An arginine in a loop of the target, a DUF2911 domain-containing protein from Gemmatimonadota, pairs with two acidic side chains of the starting nanobody while its backbone hydrogen-bonds to a nanobody tyrosine. Around it lie more arginines and a hydrophobic patch of proline, leucine and tryptophan.

Target sequence: MRLPSVVSVLALAATATTLHAQGPMRVAPSGRATTEVELTFVDSAARAAAQPAKIRIDYGQPHLRGRRLGTDSLVPYDKVWRTGANAPTTLTTDVDLVIGGANVPKGSYILQTIPGRTGWKLMIQRNGAQSQAAPSTAFDPAIDVARVDLRQMTLPLAVESLTFWLIPTLQPAGQTGAPRGELRLAWGTIGLATDWSVR

Starting nanobody: QVQLQESGGGLVQPGGSLRLSCAASGLTISGYDASWYRQAPGKERELVATTLKINGVTQYADSVKGRFTISRDNAKNTVSLQMNSLKPEDTAVYYCNLDNILSDDGDDYWGQGTQVTVSS

Computed backbone of the complex, before any changes:
Amino acid sequence: MRLPSVVSVLALAATATTLHAQGPMRVAPSGRATTEVELTFVDSAARAAAQPAKIRIDYGQPHLRGRRLGTDSLVPYDKVWRTGANAPTTLTTDVDLVIGGANVPKGSYILQTIPGRTGWKLMIQRNGAQSQAAPSTAFDPAIDVARVDLRQMTLPLAVESLTFWLIPTLQPAGQTGAPRGELRLAWGTIGLATDWSVR
Amino acid sequence: QVQLQESGGGLVQPGGSLRLSCAASGLTISGYDASWYRQAPGKERELVATTLKINGVTQYADSVKGRFTISRDNAKNTVSLQMNSLKPEDTAVYYCNLDNILSDDGDDYWGQGTQVTVSS
């Protein structure tokens, strides 16, 4: 039995649907952004046999659009800030980490901050409804995994869009050691950093 | 459907005043950060004034501080920009904007713009 018209209609319908998404584009007002570091095995056979391990931060990326950060503006001091926009900022790691001196086992976490006049804190929280429902500056072991100091600097040029970095620090040639680097974030003229390493 | 409609633009002499108004329909302005932007020919759109939903703080571009005042009227669902001591450099199309930069709503809304021309 021949049904050439049915096959042709089905193929054209699928093609037409995909070709109608066009027109001018813009940067999303608070889109998602990500940063990721890949870790791989030293041994070449192990490296060939496995996918790289990953450390990833996924976050909402707000933009200044001419506004300024500071005292009692976009991010008030001494209150928990989601450190992003829309859906929570997440850290996902395939390996056990030390971040700012605190143990962070492999898994998925919520990142938030407490802005401060003399320094900011990074909050690392268990991923769950409790960590998202009622932000508090009080440490709660059921929710909080760690709370670490962020080194702060004033940036010479404003960063328009909230940005995170995971920056690996390479070992000198011929040397070995656990992978390590910096976790950084910046927005406006505020730059913040802490260290990460594989445990 | 959300609509923002600006009014109050026009031709004015240097030193004069204009009041821009932005009427919103299809949403309630009290739930948004409200702003005025402007764009002169060949230039990028720039923030002129904003009034933040969180804490009600206002911010102004340095070039208009002390001369322009942003306000909102929740009862009329409008945002306004009072522009005093106007200068030729203020000549631009002025746009009303509502957004929620730090909330769960990732959308923003723009009006069509109203022309302001400051010329002798």

All structures and outcomes here are computed, so they are plausible predictions that no measurement has confirmed. Numbering runs sequentially along each chain, with no antibody scheme, and residues belong to the binder unless marked as the target's. Each candidate is built on, and compared with, the best design so far.

## Candidate 1: L102F and D104S

In CDR3, L102 rests against target P62 and W187, and D104 forms a salt bridge with target R82. Together, L102F and D104S give a predicted loss. F102 reaches target W81 and W187, and both new residues bond through their backbones to target N86, but this may not repay the missing salt bridge.

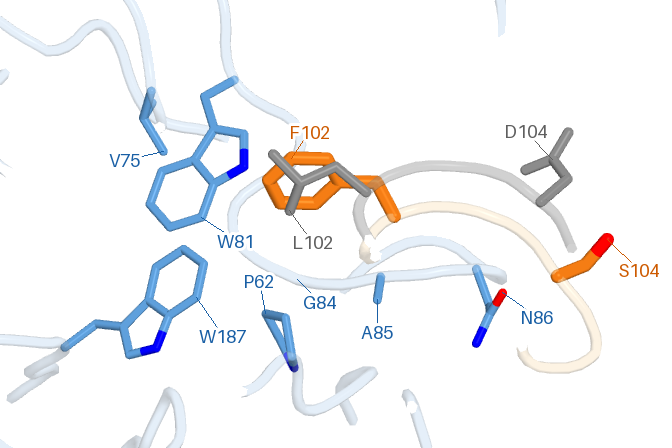
L102F and D104S near target W81, N86 and W187, with old side chains gray, new ones orange and target residues blue. Throughout, dashed lines are the polar contacts of just the one model drawn; the text follows the consensus of the predictions, so the two can differ.

## Candidate 2: I101W, D105Y and G106N

I101 touches target H63, R67 and L74, the backbone of D105 bonds to target N86, and G106 only grazes the surface. With I101W, D105Y and G106N, computed binding goes down sharply. No reliable pose emerges, perhaps because three larger residues crowd CDR3.

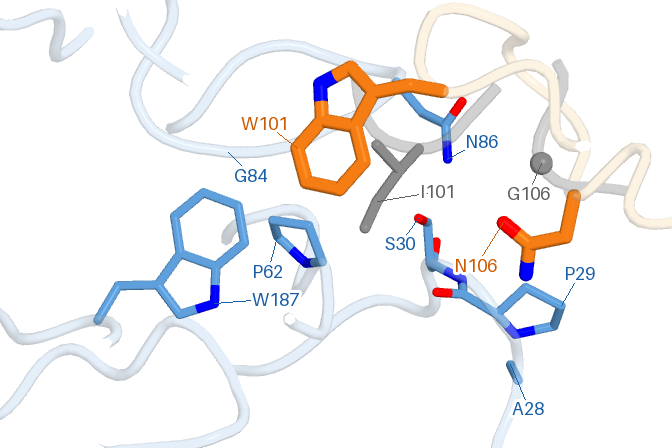
I101W and G106N, overlaid on the earlier pose, near target P29, P62 and N86.

## Candidate 3: L52S, D99T and S103N

The replacements L52S, D99T and S103N alter a CDR2 contact with target L74, salt bridges to target R65 and R67, and a backbone partner of target N86, respectively. The candidate ranks far lower. Its placement is uncertain, though removing both a charge and a hydrophobic contact is a plausible cause.

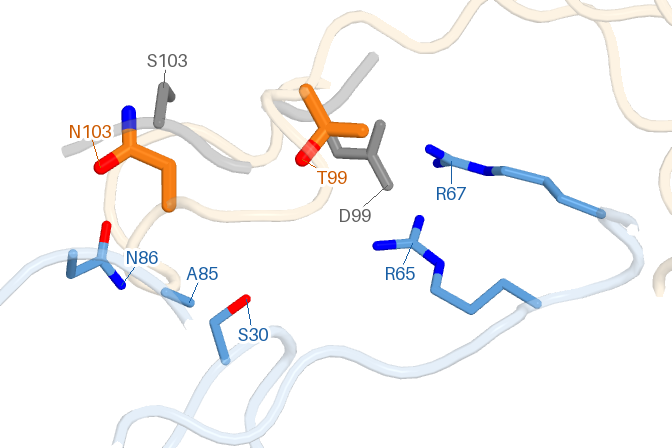
S103N and D99T near target R65, R67 and N86.

## Candidate 4: D99E and D104S

D99E lengthens the acid that pairs with target R65 and R67, while D104S removes the one facing target R82. Predicted binding is reduced. There are no dependable contacts to inspect, but D104S, shared with the first candidate, comes under suspicion.

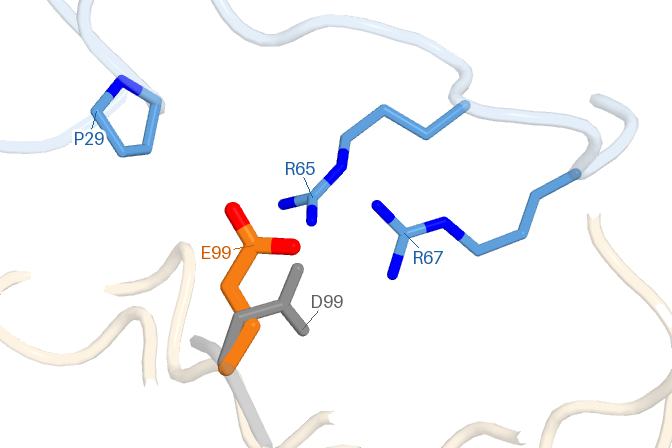
D99E, overlaid on the earlier pose, near target R65 and R67.

## Candidate 5: D108N

D108, late in CDR3, bridges target R26 and R65 and lies against target P29. Its replacement by asparagine is predicted to be very harmful, and the binder has no well-defined pose. Since the amide nearly matches the acid in size, the negative charge is probably what matters.

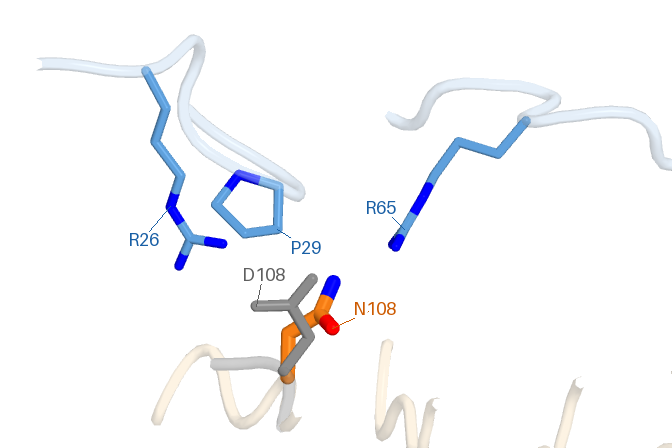
D108N, overlaid on the earlier pose, near target R26, P29 and R65.

## Candidate 6: D99E, S103I and G106P

D99E again extends the partner of target R65 and R67, now with S103I at a backbone bond to target N86 and G106P at a glancing contact. The result is a large predicted loss, leaving the starting design in place. The geometry is unresolved, but proline and a branched side chain could restrict the loop's shape.

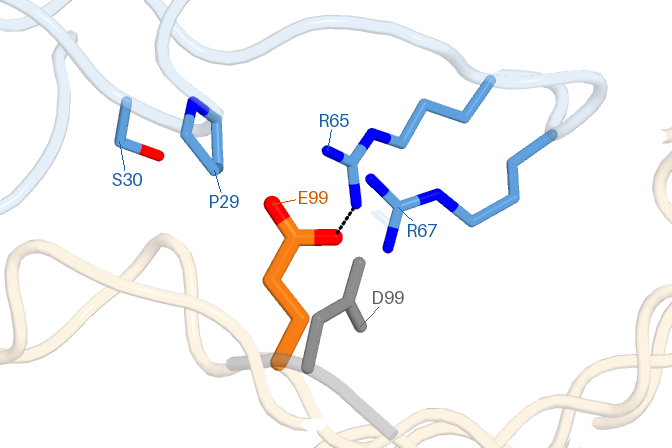
D99E near target P29, S30, R65 and R67.

## Candidate 7: L52F, D99E and L102F

L52F enlarges the residue on target L74, L102F the one on target P62 and W187, and D99E the acid at target R65 and R67. Predicted binding is improved, and all three are carried forward.

F52 spreads across target R67, S73 and L74, F102 meets target P76 and W81, and E99 keeps both salt bridges, although D108 loses its bridge to target R26. Broader aromatic packing may explain the gain, but no replacement is isolated. D99E and L102F, both seen in lower-ranked candidates, are evidently acceptable in this combination.

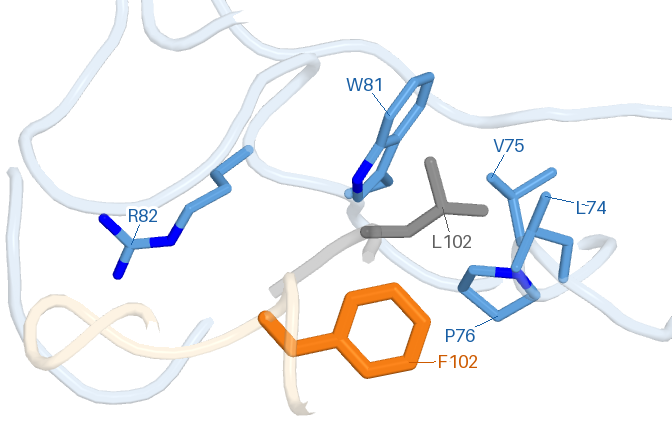
L102F near target P76, W81 and R82, with the old binder overlaid on the new pose.

## Candidate 8: I54L

In CDR2, I54 contacts target V75 and P76, and I54L moves its side-chain branch outward. Predicted binding is essentially unchanged, and the replacement is not kept. L54 makes no persistent contact, which suggests that the original packing contributes little.

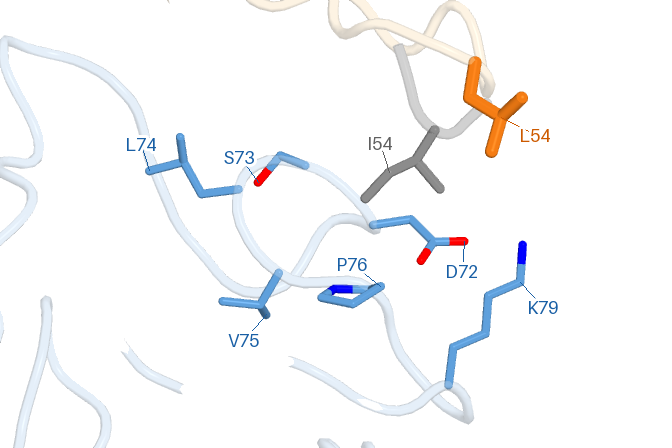
I54L near target S73, V75 and P76.

## Candidate 9: S103W

S103 now only brushes target R82 and N86. With S103W, the candidate ranks higher and becomes the best design so far. The indole lies against target R82, and a broad aromatic face generally suits arginine's flat, charged group. Neighbouring shifts may also contribute, as I101 regains target R67 while leaving target W187.

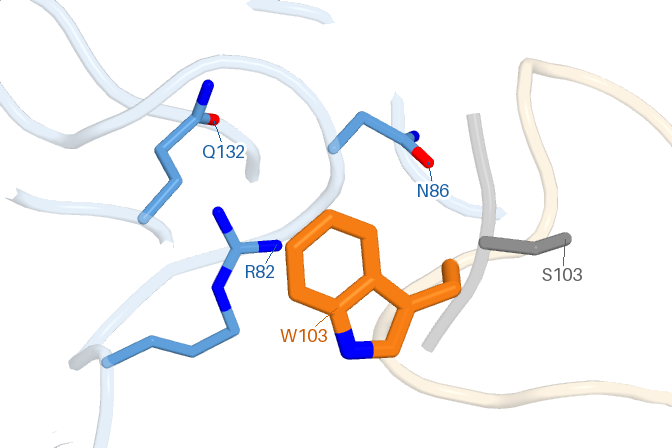
S103W near target R82, N86 and Q132, with the old binder overlaid on the new pose.

## Candidate 10: Q59Y

Q59 in CDR2 lies along target R68 and hydrogen-bonds to its backbone. Q59Y sends computed binding down steeply, with no trustworthy pose. A rigid, bulky ring probably cannot reproduce the bond made by glutamine's flexible amide.

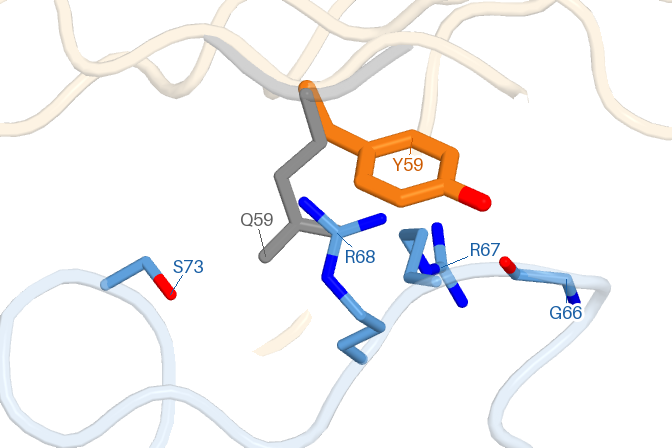
Q59Y, overlaid on the earlier pose, near target R67 and R68.

## Candidate 11: F102L, W103T and D104S

F102L shrinks the residue now nestled among target P62, L74, W81, R82 and W187. W103T removes the ring on target R82, and D104S shortens a hydrogen-bonding partner of target S30 and N86. The combination is predicted to be harmful. L102 retains only target L74 and W187, T103 makes a backbone bond to target N86, and S104 hardly engages, so reduced packing is a likely cause.

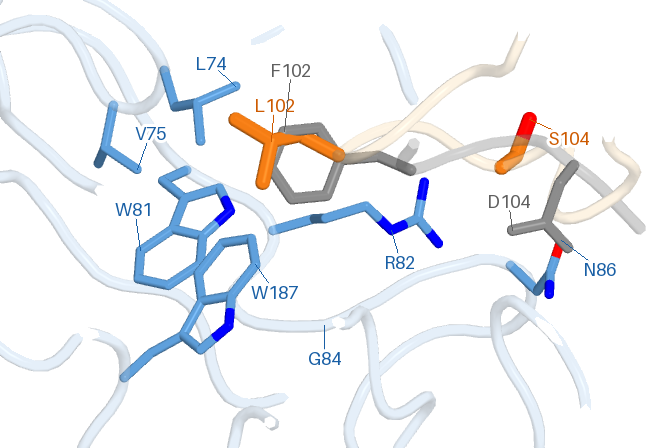
F102L and D104S near target L74, N86 and W187.

## Candidate 12: D107P

D107P puts proline at a CDR3 position that merely skims target P29. A large predicted loss follows, and the binder cannot be placed reliably. Such a faint contact does not explain this; proline may distort the loop, or the lost charge may matter near the target's arginines.

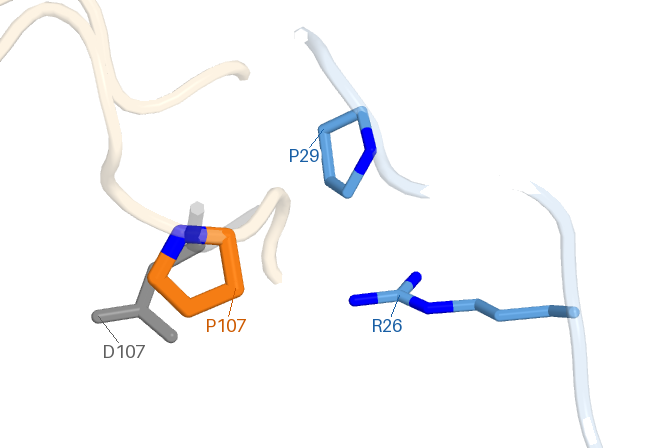
D107P, overlaid on the earlier pose, near target R26 and P29.

## Candidate 13: F52G, F102M and D108L

F52G removes the ring on target R67, S73 and L74, F102M replaces the ring in the hydrophobic patch, and D108L removes the acid at target R26 and R65. Predicted binding is greatly reduced. No clear pose remains, and given the result for D108N, the lost charge alone might suffice.

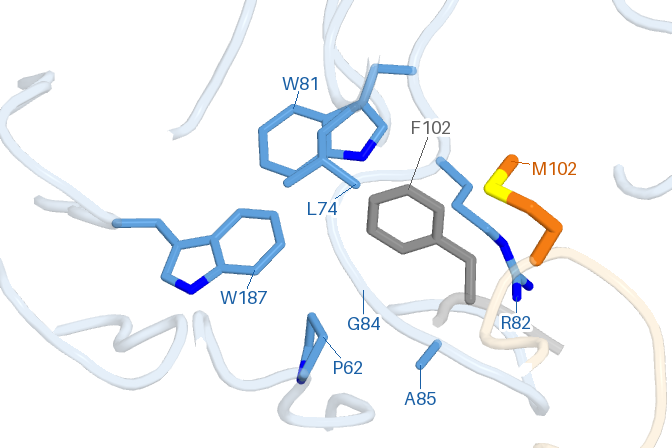
F102M, overlaid on the earlier pose, near target P62, W81 and W187.

## Candidate 14: I54L and V57G

I54 and V57 in CDR2 both touch target S73 at this stage. Combining I54L with V57G yields a predicted gain, and both are kept.

L54 settles on target P76, the backbone of G57 bonds to target S73, and N55 gains a bond to the backbone of target D72. Because I54L alone made no difference earlier, glycine's flexibility may be what lets the loop fit, though V57G is not tested separately.

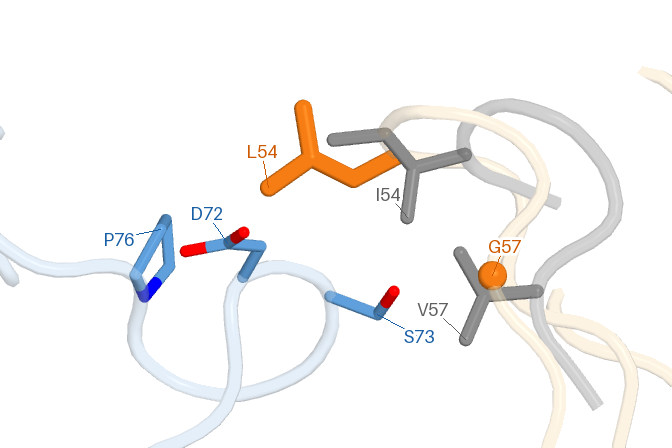
I54L and V57G near target D72, S73 and P76.

## Candidate 15: D104S

D104 sits against target P29 and S30 and hydrogen-bonds to target S30 and N86. On its own, D104S is predicted to be harmless, though it is not adopted. S104 keeps the backbone bond to target N86, and a new salt bridge from D107 to target R26 may compensate for the rest. The acid may have mattered more in the starting design, where it paired with target R82.

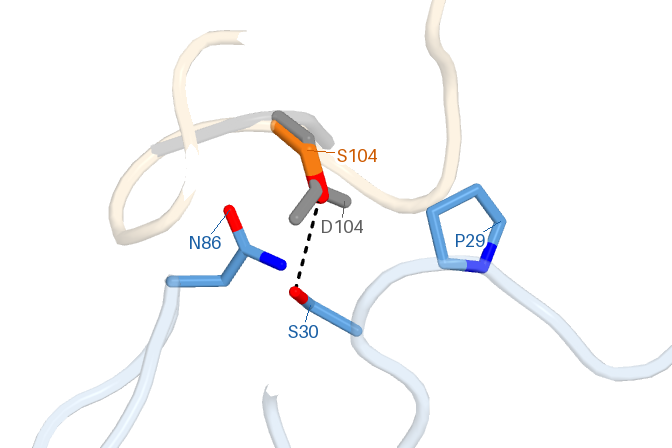
D104S near target P29, S30 and N86.

## Candidate 16: G57P, N97Y and I101V

G57P alters the backbone that bonds to target S73, N97Y enlarges a residue just touching target R65, and I101V trims the contact with target R67 and L74. This candidate ranks much lower. Without a credible pose the cause is open, although proline lacks both the flexibility and the backbone NH of glycine.

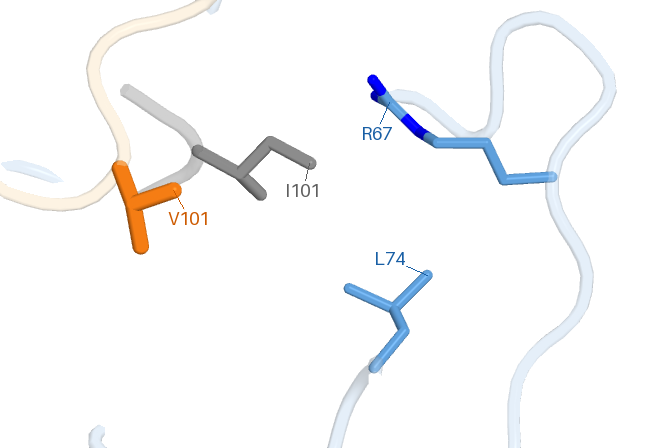
I101V, overlaid on the earlier pose, near target R67 and L74.

## Candidate 17: Q59W and D104Y

Q59W and D104Y put aromatic rings in place of side chains that hydrogen-bond to target R68 and to target S30 and N86, respectively. Computed binding goes far down, and the pose is indeterminate. The parallel with Q59Y suggests that position 59 tolerates rings poorly, though Y104 may add to the loss.

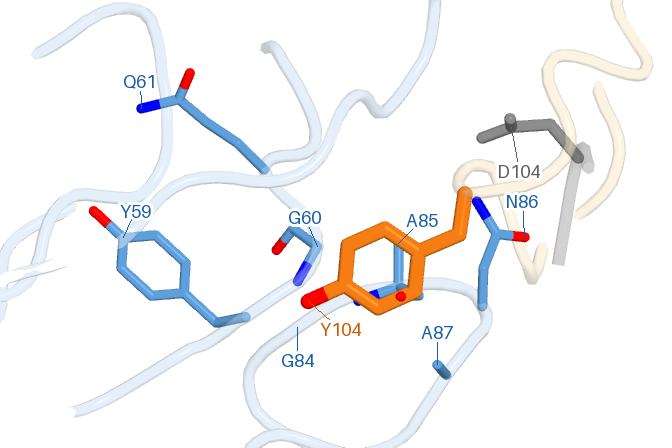
D104Y, overlaid on the earlier pose, near target Q61, G84 and N86.

## Candidate 18: F102L and D105Y

F102 contacts target P62, L74, W81 and W187, and the backbone of D105 bonds to target N86. F102L with D105Y is predicted to be strongly harmful. Yet L102 reaches the same hydrophobic residues, and Y105 keeps the backbone bond. Hydrogen bonds from position 102 to target R82 and from the D104 side chain to target N86 disappear, but the contacts do not fully explain so large a loss.

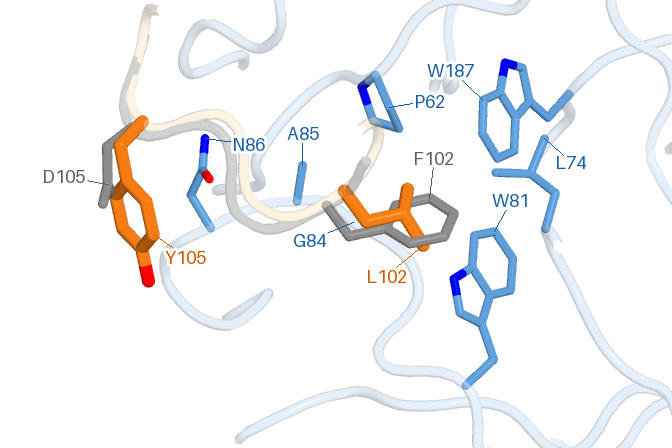
F102L and D105Y near target W81, N86 and W187.

## What the target asks of a binder

The best design overall is candidate 14, which carries L52F, I54L, V57G, D99E, L102F and S103W. It ranks far higher than the start, with a confidently predicted interface.

Final sequence: QVQLQESGGGLVQPGGSLRLSCAASGLTISGYDASWYRQAPGKERELVATTFKLNGGTQYADSVKGRFTISRDNAKNTVSLQMNSLKPEDTAVYYCNLENIFWDDGDDYWGQGTQVTVSS

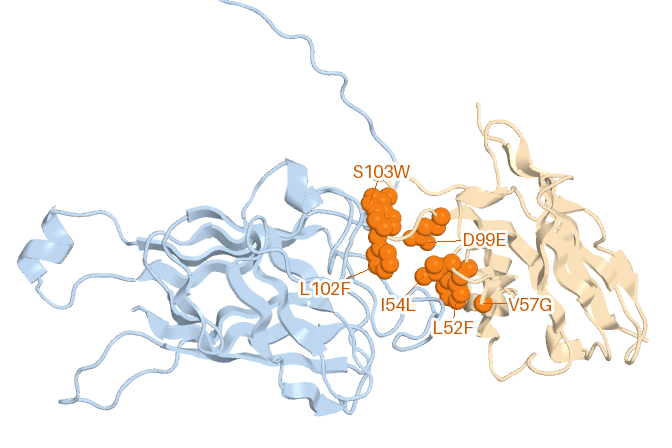
The final complex, with the target pale blue, the binder pale orange and side chains that differ from the start as orange spheres.

The predictions favor acids at binder positions 99 and 108, facing target R26, R65 and R67, with the clearest evidence for D108. They also favor aromatic packing: W103 on target R82 and, on evidence from combined replacements, F52 over target R67 and L74 and F102 among target P62, L74, W81 and W187, beside the aliphatic I101.

Hydrogen bonds complete the modelled interface, with Q59 holding the backbone of target R68, a flexible G57 meeting target S73, and the CDR3 backbone engaging target N86. Position 54 accepts either leucine or isoleucine, and position 104 accepts serine in the final setting. The predictions disfavor neutralizing D108, rings at position 59 and proline at position 107. Less certainly, since these appear only in combinations, they also disfavor proline at positions 57 and 106 and tyrosine at position 105.